We start with a 66-residue minibinder that has no settled way of sitting on its target, a bacterial DapH/DapD/GlmU-related protein. Every structure and outcome here comes from computation, and none has been checked by experiment.

Here is the target: MYAPRLRQITIGNNTLLGPNVSMYSANHSLDAAERIAGALIPEPITIGNRVWIGGGSTILSGVTIGDDTVIGAGSVVTHDIPSGVVAAGNPCRVLRKITDKDKVGFPV

And here is the starting binder: SREQRAFIRELIRQLREMGISERDIAEIVRQVRAHLDRYGLGGPPFAVRTGNVLMIVDPREDPAAQ

A model of the two together, with the target as the first chain:
Amino acid sequence: MYAPRLRQITIGNNTLLGPNVSMYSANHSLDAAERIAGALIPEPITIGNRVWIGGGSTILSGVTIGDDTVIGAGSVVTHDIPSGVVAAGNPCRVLRKITDKDKVGFPV
Amino acid sequence: SREQRAFIRELIRQLREMGISERDIAEIVRQVRAHLDRYGLGGPPFAVRTGNVLMIVDPREDPAAQ
């Protein structure tokens, strides 16, 4: 039977993706019998506004990345990342909040 | 085809259930119809886009479909 199976990725406004960013929109069960039966678990990805994802990063299924966050290059994002932070690594971890100290004085 | 029309009807139902606006649904359906007209059902997953939404549509037969 042909019925659509849908996987959703939402990317907010003014968000920048570096080159070679990968996003996985579905997962497999951790149960081996379910995997063998061909189960796919669609888990949407939501990336907020004004996010910068460094190149070479991987975003796993079901992840939400909050607004104004920076993801360091080469990161593997396995869990939700809050808004307004710098996060990096594999697995990706919050390193610190973004504050006015990060401004370089570019006119806006 | 009758299968393609049934596929589109179910697509619309699922998009509404996901909370996609009627405007975005219309554009998604337009792109999916164009794809099915060219390539038919049963091919690999493909992407359609409207605004900030990227929808991955899998047109393959689903042995576990509900």

Each design is built on the best one so far, the incumbent, and compared with it.

After p.Asp58Glu, in the binder's second strand, we have a predicted gain in affinity over the starting design. A defined pose appears, in which Glu58 makes a backbone hydrogen bond with target Arg5, rests against it, and forms salt bridges with target Arg5 and Arg7. The extra methylene plausibly helps the carboxylate reach both arginines. This design becomes the incumbent.

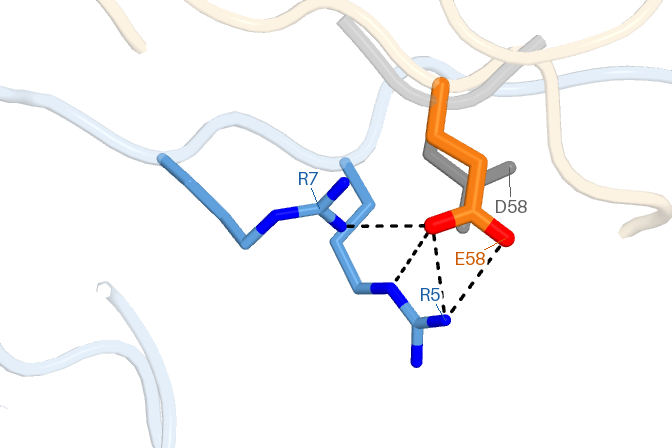
Here is p.Asp58Glu with target Arg5 and Arg7, the old side chain in gray, the new one in orange and the target's residues in blue. The close-ups each come from a single predicted structure, whose polar contacts are dashed; only those that persist from model to model count as bonds in the text.

Per the model, p.Leu15Met+p.Leu54Phe probably lowers affinity sharply. In the incumbent, Leu15 of the first helix leans on target Leu6, and Leu54 of the second strand pairs its backbone with target Ile9. Both replacements are hydrophobic, yet the pose becomes uncertain, and this design alone cannot tell us which is responsible. We keep both leucines.

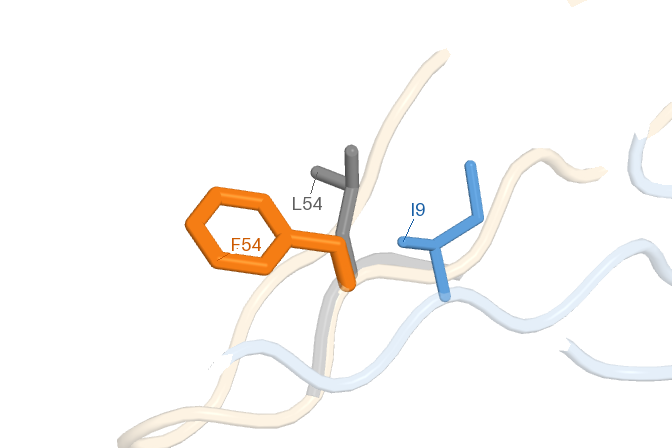
This is p.Leu54Phe beside target Ile9.

With p.Met18Tyr, the binder likely ranks below the incumbent in predicted binding. Met18, in the first helix, lies against target Leu6 and Gln8, while the tyrosine version finds no reliable placement. Perhaps a rigid ring cannot settle where a flexible chain does. Methionine stays.

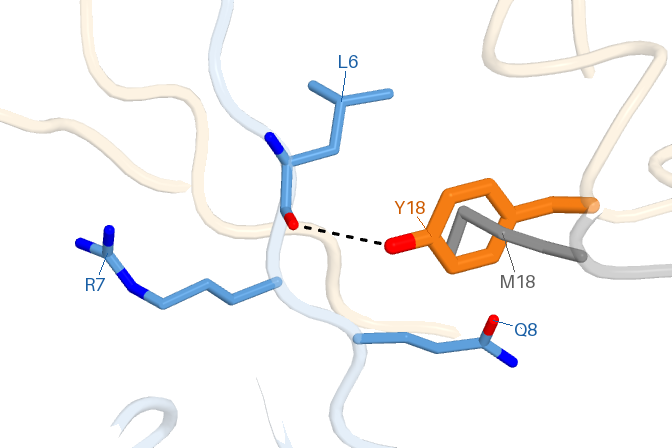
We see p.Met18Tyr with target Leu6, Arg7 and Gln8.

The p.Phe7Leu+p.Arg60Glu variant's predicted affinity sinks far below the incumbent's. Phe7, in the first helix, covers target Tyr2, Ala3 and Pro4. Arg60, in the second strand, pairs its backbone with target Ala3 and lies against target Arg5, positive charge beside positive charge. Glutamate might be expected to relieve that repulsion, but the docking becomes unclear. Losing the aromatic ring may be the cost, though we cannot separate the replacements, and neither is kept.

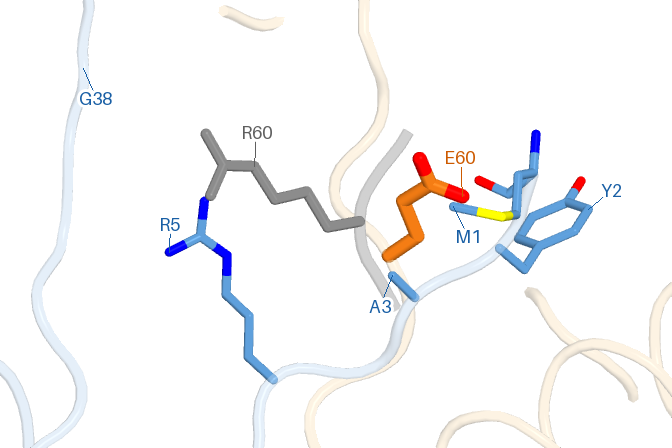
This view shows p.Arg60Glu among target Met1, Tyr2, Ala3, Arg5 and Gly38.

What p.Glu61His does in the model, basically, is leave binding as it was. At this end of the second strand, both side chains rest on target Tyr2, and histidine adds a hydrogen bond to the backbone of target Met1. A bond to a chain terminus, which is often mobile, may be worth little. The incumbent stands.

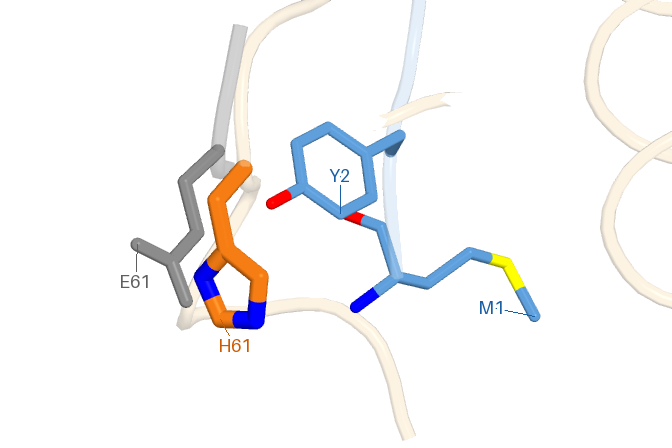
Here p.Glu61His appears with target Met1 and Tyr2.

After p.Gly51Pro+p.Ile56Val, the binder is predicted to show a large loss in affinity. Gly51 sits in a loop and has no lasting contact with the target, while Ile56, in the second strand, pairs its backbone with target Arg7 and lies along that residue. The variant has no dependable pose. Proline could restrict the loop, valine could offer too little surface, or both. We drop the pair.

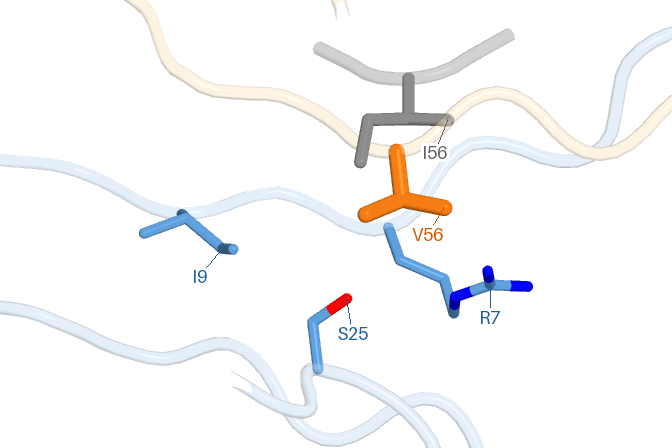
This is p.Ile56Val near target Arg7, Ile9 and Ser25.

Per the model, p.Ile56Asp probably lowers affinity a great deal. An acid beside target Arg7 offers a possible salt bridge, but the model can no longer place the binder with confidence. Isoleucine favors strands and can cover the hydrocarbon stem of an arginine. Aspartate does both poorly, which may explain the result. Ile56 remains.

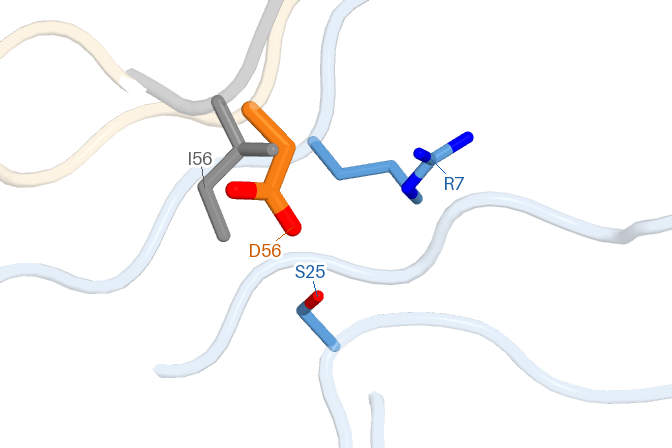
We see p.Ile56Asp with target Arg7 and Ser25.

With p.Leu54Phe alone, the binder likely ranks above the incumbent in predicted binding. The backbone bond to target Ile9 survives, and the ring now settles against target Ile9 and Ile11, hydrophobic partners that suit it. This also suggests that the earlier loss came from Met15, alone or in combination with Phe54. We carry Phe54 forward.

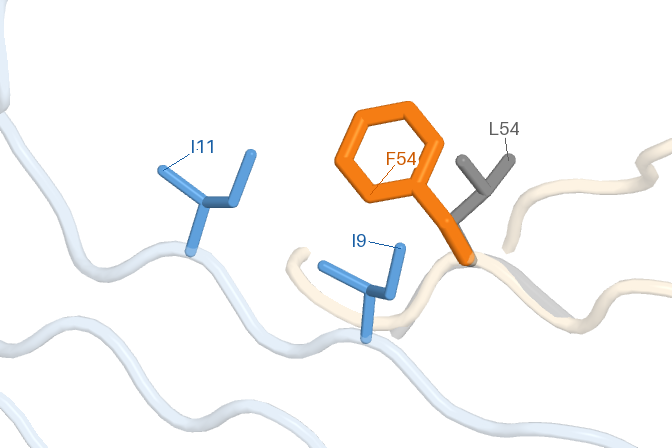
Here is p.Leu54Phe against target Ile9 and Ile11.

The p.Glu3Phe+p.Leu11Met variant's predicted affinity rises above the incumbent's. Both positions are in the first helix. Phe3 keeps the contact Glu3 had with target Met1 but gives up a hydrogen bond to the backbone of target Tyr2. Met11, like the leucine, sits on target Pro4 and Leu6. Elsewhere, binder Pro59 meets target Tyr2, binder Met18 leaves target Gln8, and binder Glu58 loses its salt bridge to target Arg5. A better hydrophobic fit is possible, but these contacts do not clearly explain the gain. Both replacements join the incumbent.

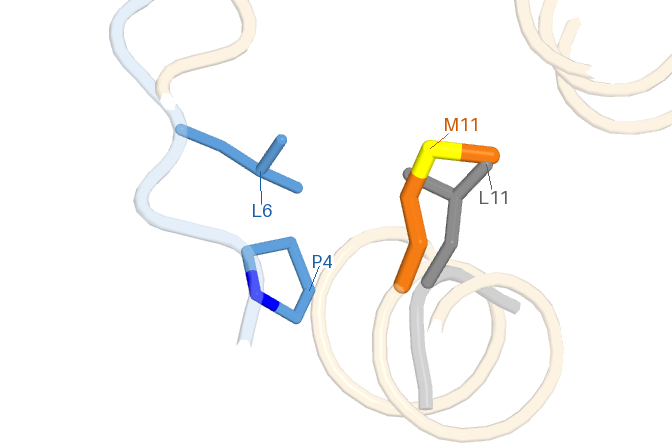
This view shows p.Leu11Met with target Pro4 and Leu6.

What p.Glu10Tyr+p.Gln14Trp does, according to the prediction, is greatly reduce binding. In the first helix, Glu10 rests on target Pro4 and Gln14 hydrogen-bonds to that proline's backbone. With two large aromatics in their place, no convincing pose emerges. Crowding or the loss of the glutamine's bond could be the cause. Neither replacement goes forward.

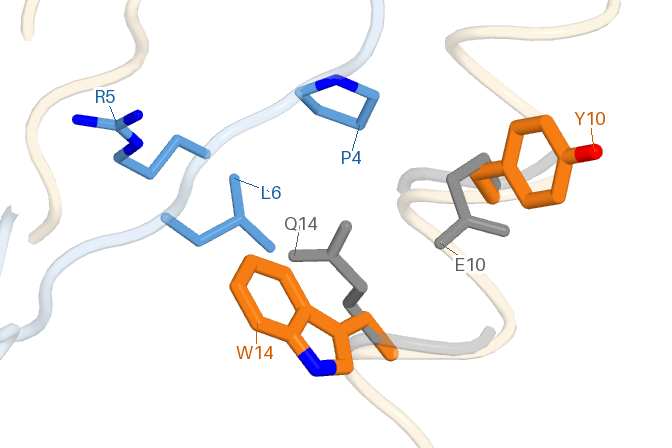
Here p.Glu10Tyr+p.Gln14Trp is laid onto the earlier design's pose, beside target Pro4, Arg5 and Leu6.

After p.Asn52Ser, the binder is expected to lose much of its affinity relative to the incumbent. Asn52, in the loop leading into the second strand, pairs its backbone with target Ile11, touches that residue, and hydrogen-bonds to target Asn13. With serine the placement is unresolved. It is still polar, but may be too short to make the same bond. We keep asparagine.

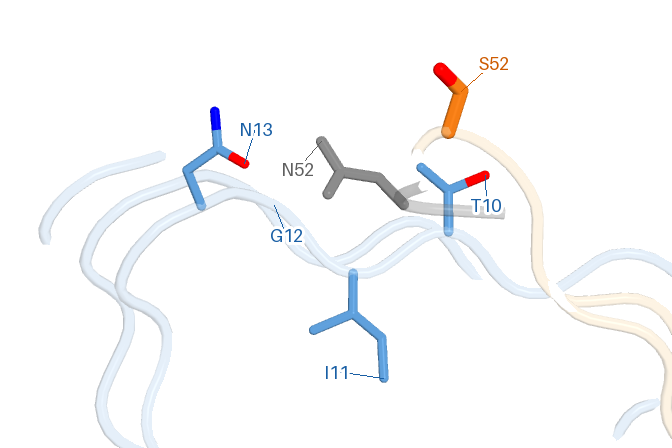
This is p.Asn52Ser laid onto the earlier design's pose, with target Thr10, Ile11, Gly12 and Asn13.

Per the model, p.Ile20Phe+p.Glu58Asp probably lowers affinity. In the loop after the first helix, Phe20 makes real contact with target Gln8, which isoleucine only grazed. Asp58 keeps the backbone pairing, but its salt bridge goes to target Arg5 instead of Arg7. Binder Glu61 picks up contacts with target Met1 and Arg5, while binder Phe3, Met18 and Pro59 come away from target Met1, Leu6 and Tyr2, respectively. The shorter acid may be shifting the interface, which would fit our first design, though it is not isolated here. The incumbent holds.

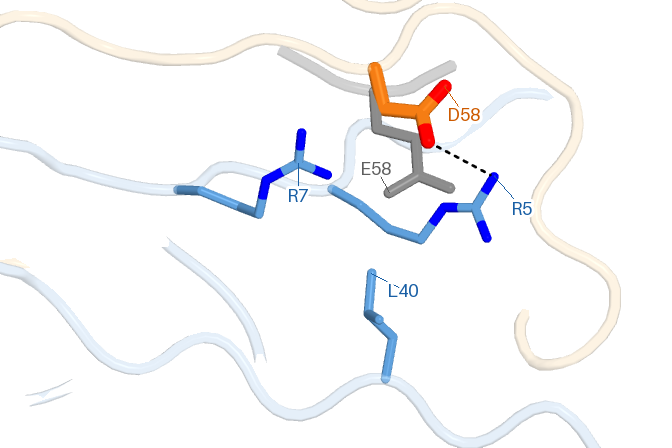
We see p.Glu58Asp with target Arg5, Arg7 and Leu40.

With p.Asn52Ala, the binder likely ranks far below the incumbent in predicted binding. Again the pose is uncertain. Alanine has no side-chain group to bond with target Asn13, and together with serine it suggests that this loop needs asparagine's amide, for its reach or for the backbone shape it allows. Asn52 stays.

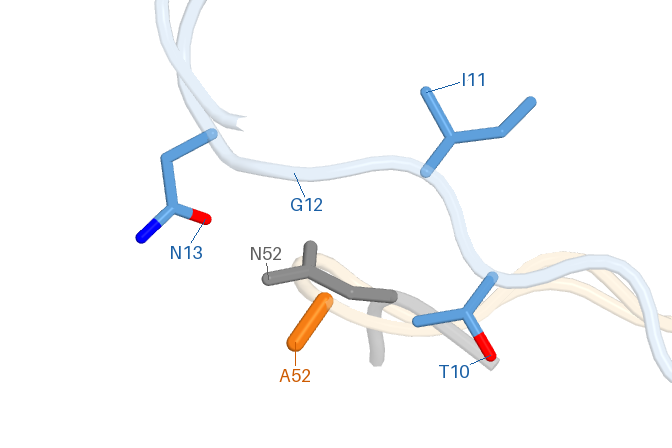
Here is p.Asn52Ala with target Thr10, Ile11, Gly12 and Asn13.

The p.Ile20Phe+p.Arg60Val variant's predicted affinity climbs above the incumbent's. Phe20 again lies against target Gln8. Val60 keeps the backbone bond to target Ala3 and the contact with target Arg5, without bringing a positive charge alongside. Binder Glu58 regains its salt bridge to that arginine, although binder Phe54 slips off the side chain of target Ile9. Less repulsion and a strand-favoring valine are reasonable explanations, but Phe20 may contribute too. We carry both forward.

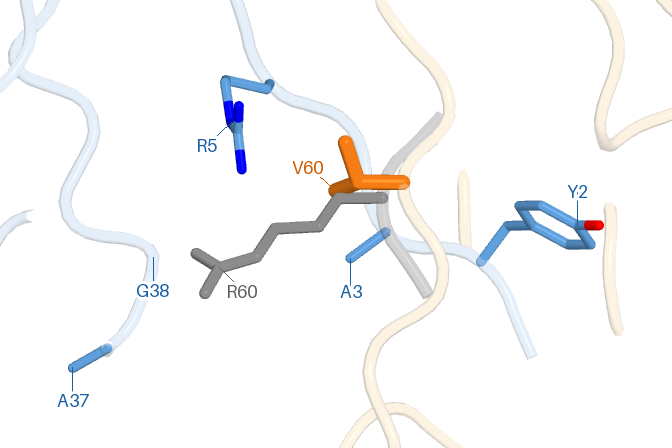
This view shows p.Arg60Val among target Tyr2, Ala3, Arg5, Ala37 and Gly38.

What p.Met55Ile+p.Ala65Leu does to predicted binding, basically, is leave it unchanged. In the second strand, Ile55 covers target Leu6 and Gln8 just as methionine does. In the binder's tail, Leu65 rests on target Met1, where alanine only brushed the target's first three residues. Both sites seem tolerant, unless opposing effects cancel. We stay with the incumbent.

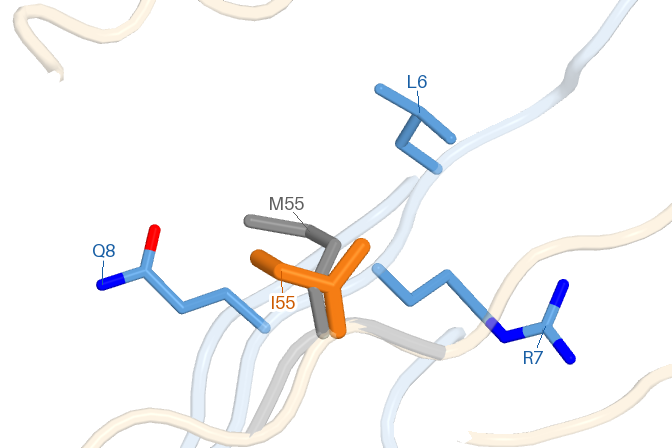
Here p.Met55Ile appears with target Leu6, Arg7 and Gln8.

After p.Met18Ser+p.Phe54Glu, the binder shows a steep loss in modelled affinity. Ser18 no longer reaches target Leu6 from the helix. Glu54 keeps the strand's backbone bond to target Ile9 but loses the packing on target Ile11, and binder Asn52 lets go of target Asn13. Putting polar groups at two hydrophobic contacts probably explains this, though we cannot divide the cost between them. Both are discarded.

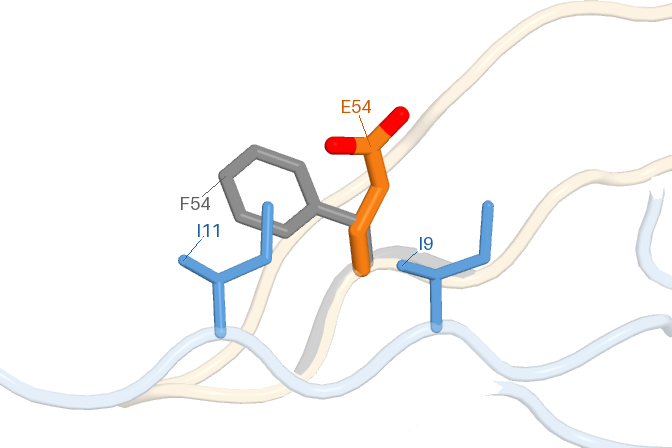
This is p.Phe54Glu beside target Ile9 and Ile11.

Per the model, p.Phe54Leu+p.Val60Arg probably lowers affinity. Both strand positions return to their starting residues and keep their backbone bonds. Leu54 touches target Ile9 instead of Ile11, and Arg60 puts a positive charge back beside target Arg5. Either could matter, and the result agrees with the earlier gains involving these positions. We retain Phe54 and Val60.

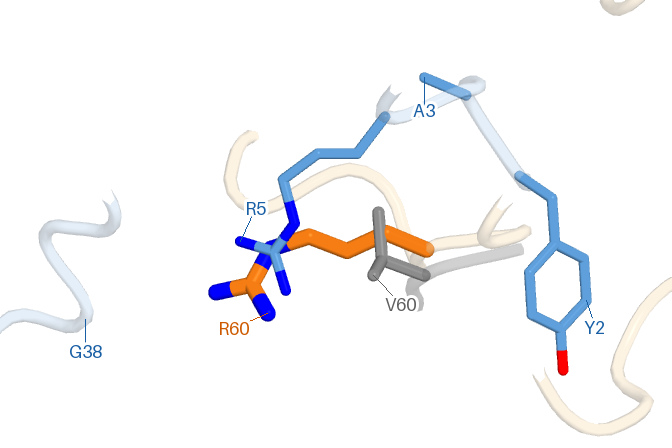
We see p.Val60Arg with target Tyr2, Ala3, Arg5 and Gly38.

With p.Gln14Phe, the binder likely ranks far below the incumbent in predicted binding. The ring does reach from the helix to target Pro4 and Leu6, but the hydrogen bond to the proline's backbone is gone. Binder Met18 also loses target Leu6, and binder Phe20 loses target Gln8. The bulky ring seems to displace its neighbors, which could also apply to the earlier tryptophan. Gln14 stays.

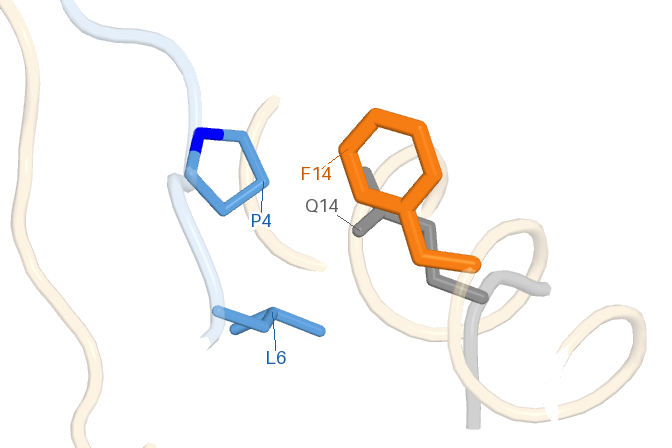
Here is p.Gln14Phe with target Pro4 and Leu6.

The best design overall therefore carries p.Glu3Phe+p.Leu11Met+p.Ile20Phe+p.Leu54Phe+p.Asp58Glu+p.Arg60Val. It has a confidently modelled interface and is predicted to bind far better than the start.

Its sequence is: SRFQRAFIREMIRQLREMGFSERDIAEIVRQVRAHLDRYGLGGPPFAVRTGNVFMIVEPVEDPAAQ

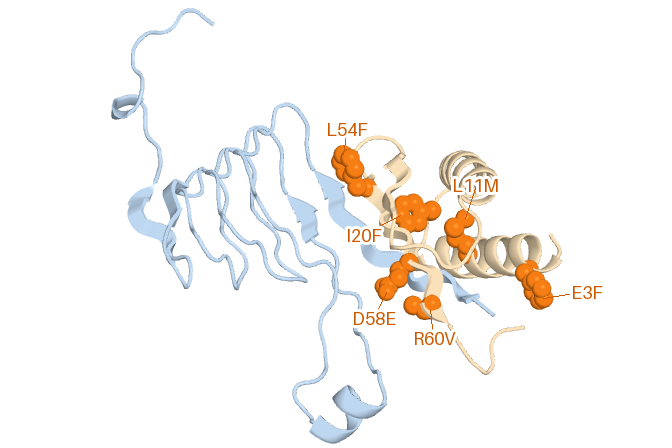
This is the whole final complex, with the target in pale blue, the binder in pale orange and the side chains that differ from the start as orange spheres.

So what does this target want? The predictions favor a strand laid along its N-terminal segment, with binder positions 52, 54, 56, 58, 60 and 62 making backbone bonds to target Ile11, Ile9, Arg7, Arg5, Ala3 and Met1. Along that stretch they favor asparagine at 52 for target Asn13, phenylalanine at 54 for target Ile11, isoleucine at 56 against target Arg7, and glutamate at 58 to bridge both arginines. Uncharged valine looks suitable at 60, though that evidence comes from paired replacements.

Beside the strand, the favored binder presents a mostly hydrophobic face: Phe3, Phe7, Met11, Leu15 and Met18 cover the target from Met1 to Leu6, Phe20 meets target Gln8, and Gln14 supplies a hydrogen bond to the backbone of target Pro4. Binder positions 55, 61 and 65 appear more forgiving. The predictions argue against bulky rings at 14 and 18, smaller residues at 52 and aspartate at 56, and more tentatively against methionine at 15, arginine at 60 and polar replacements at 18 and 54.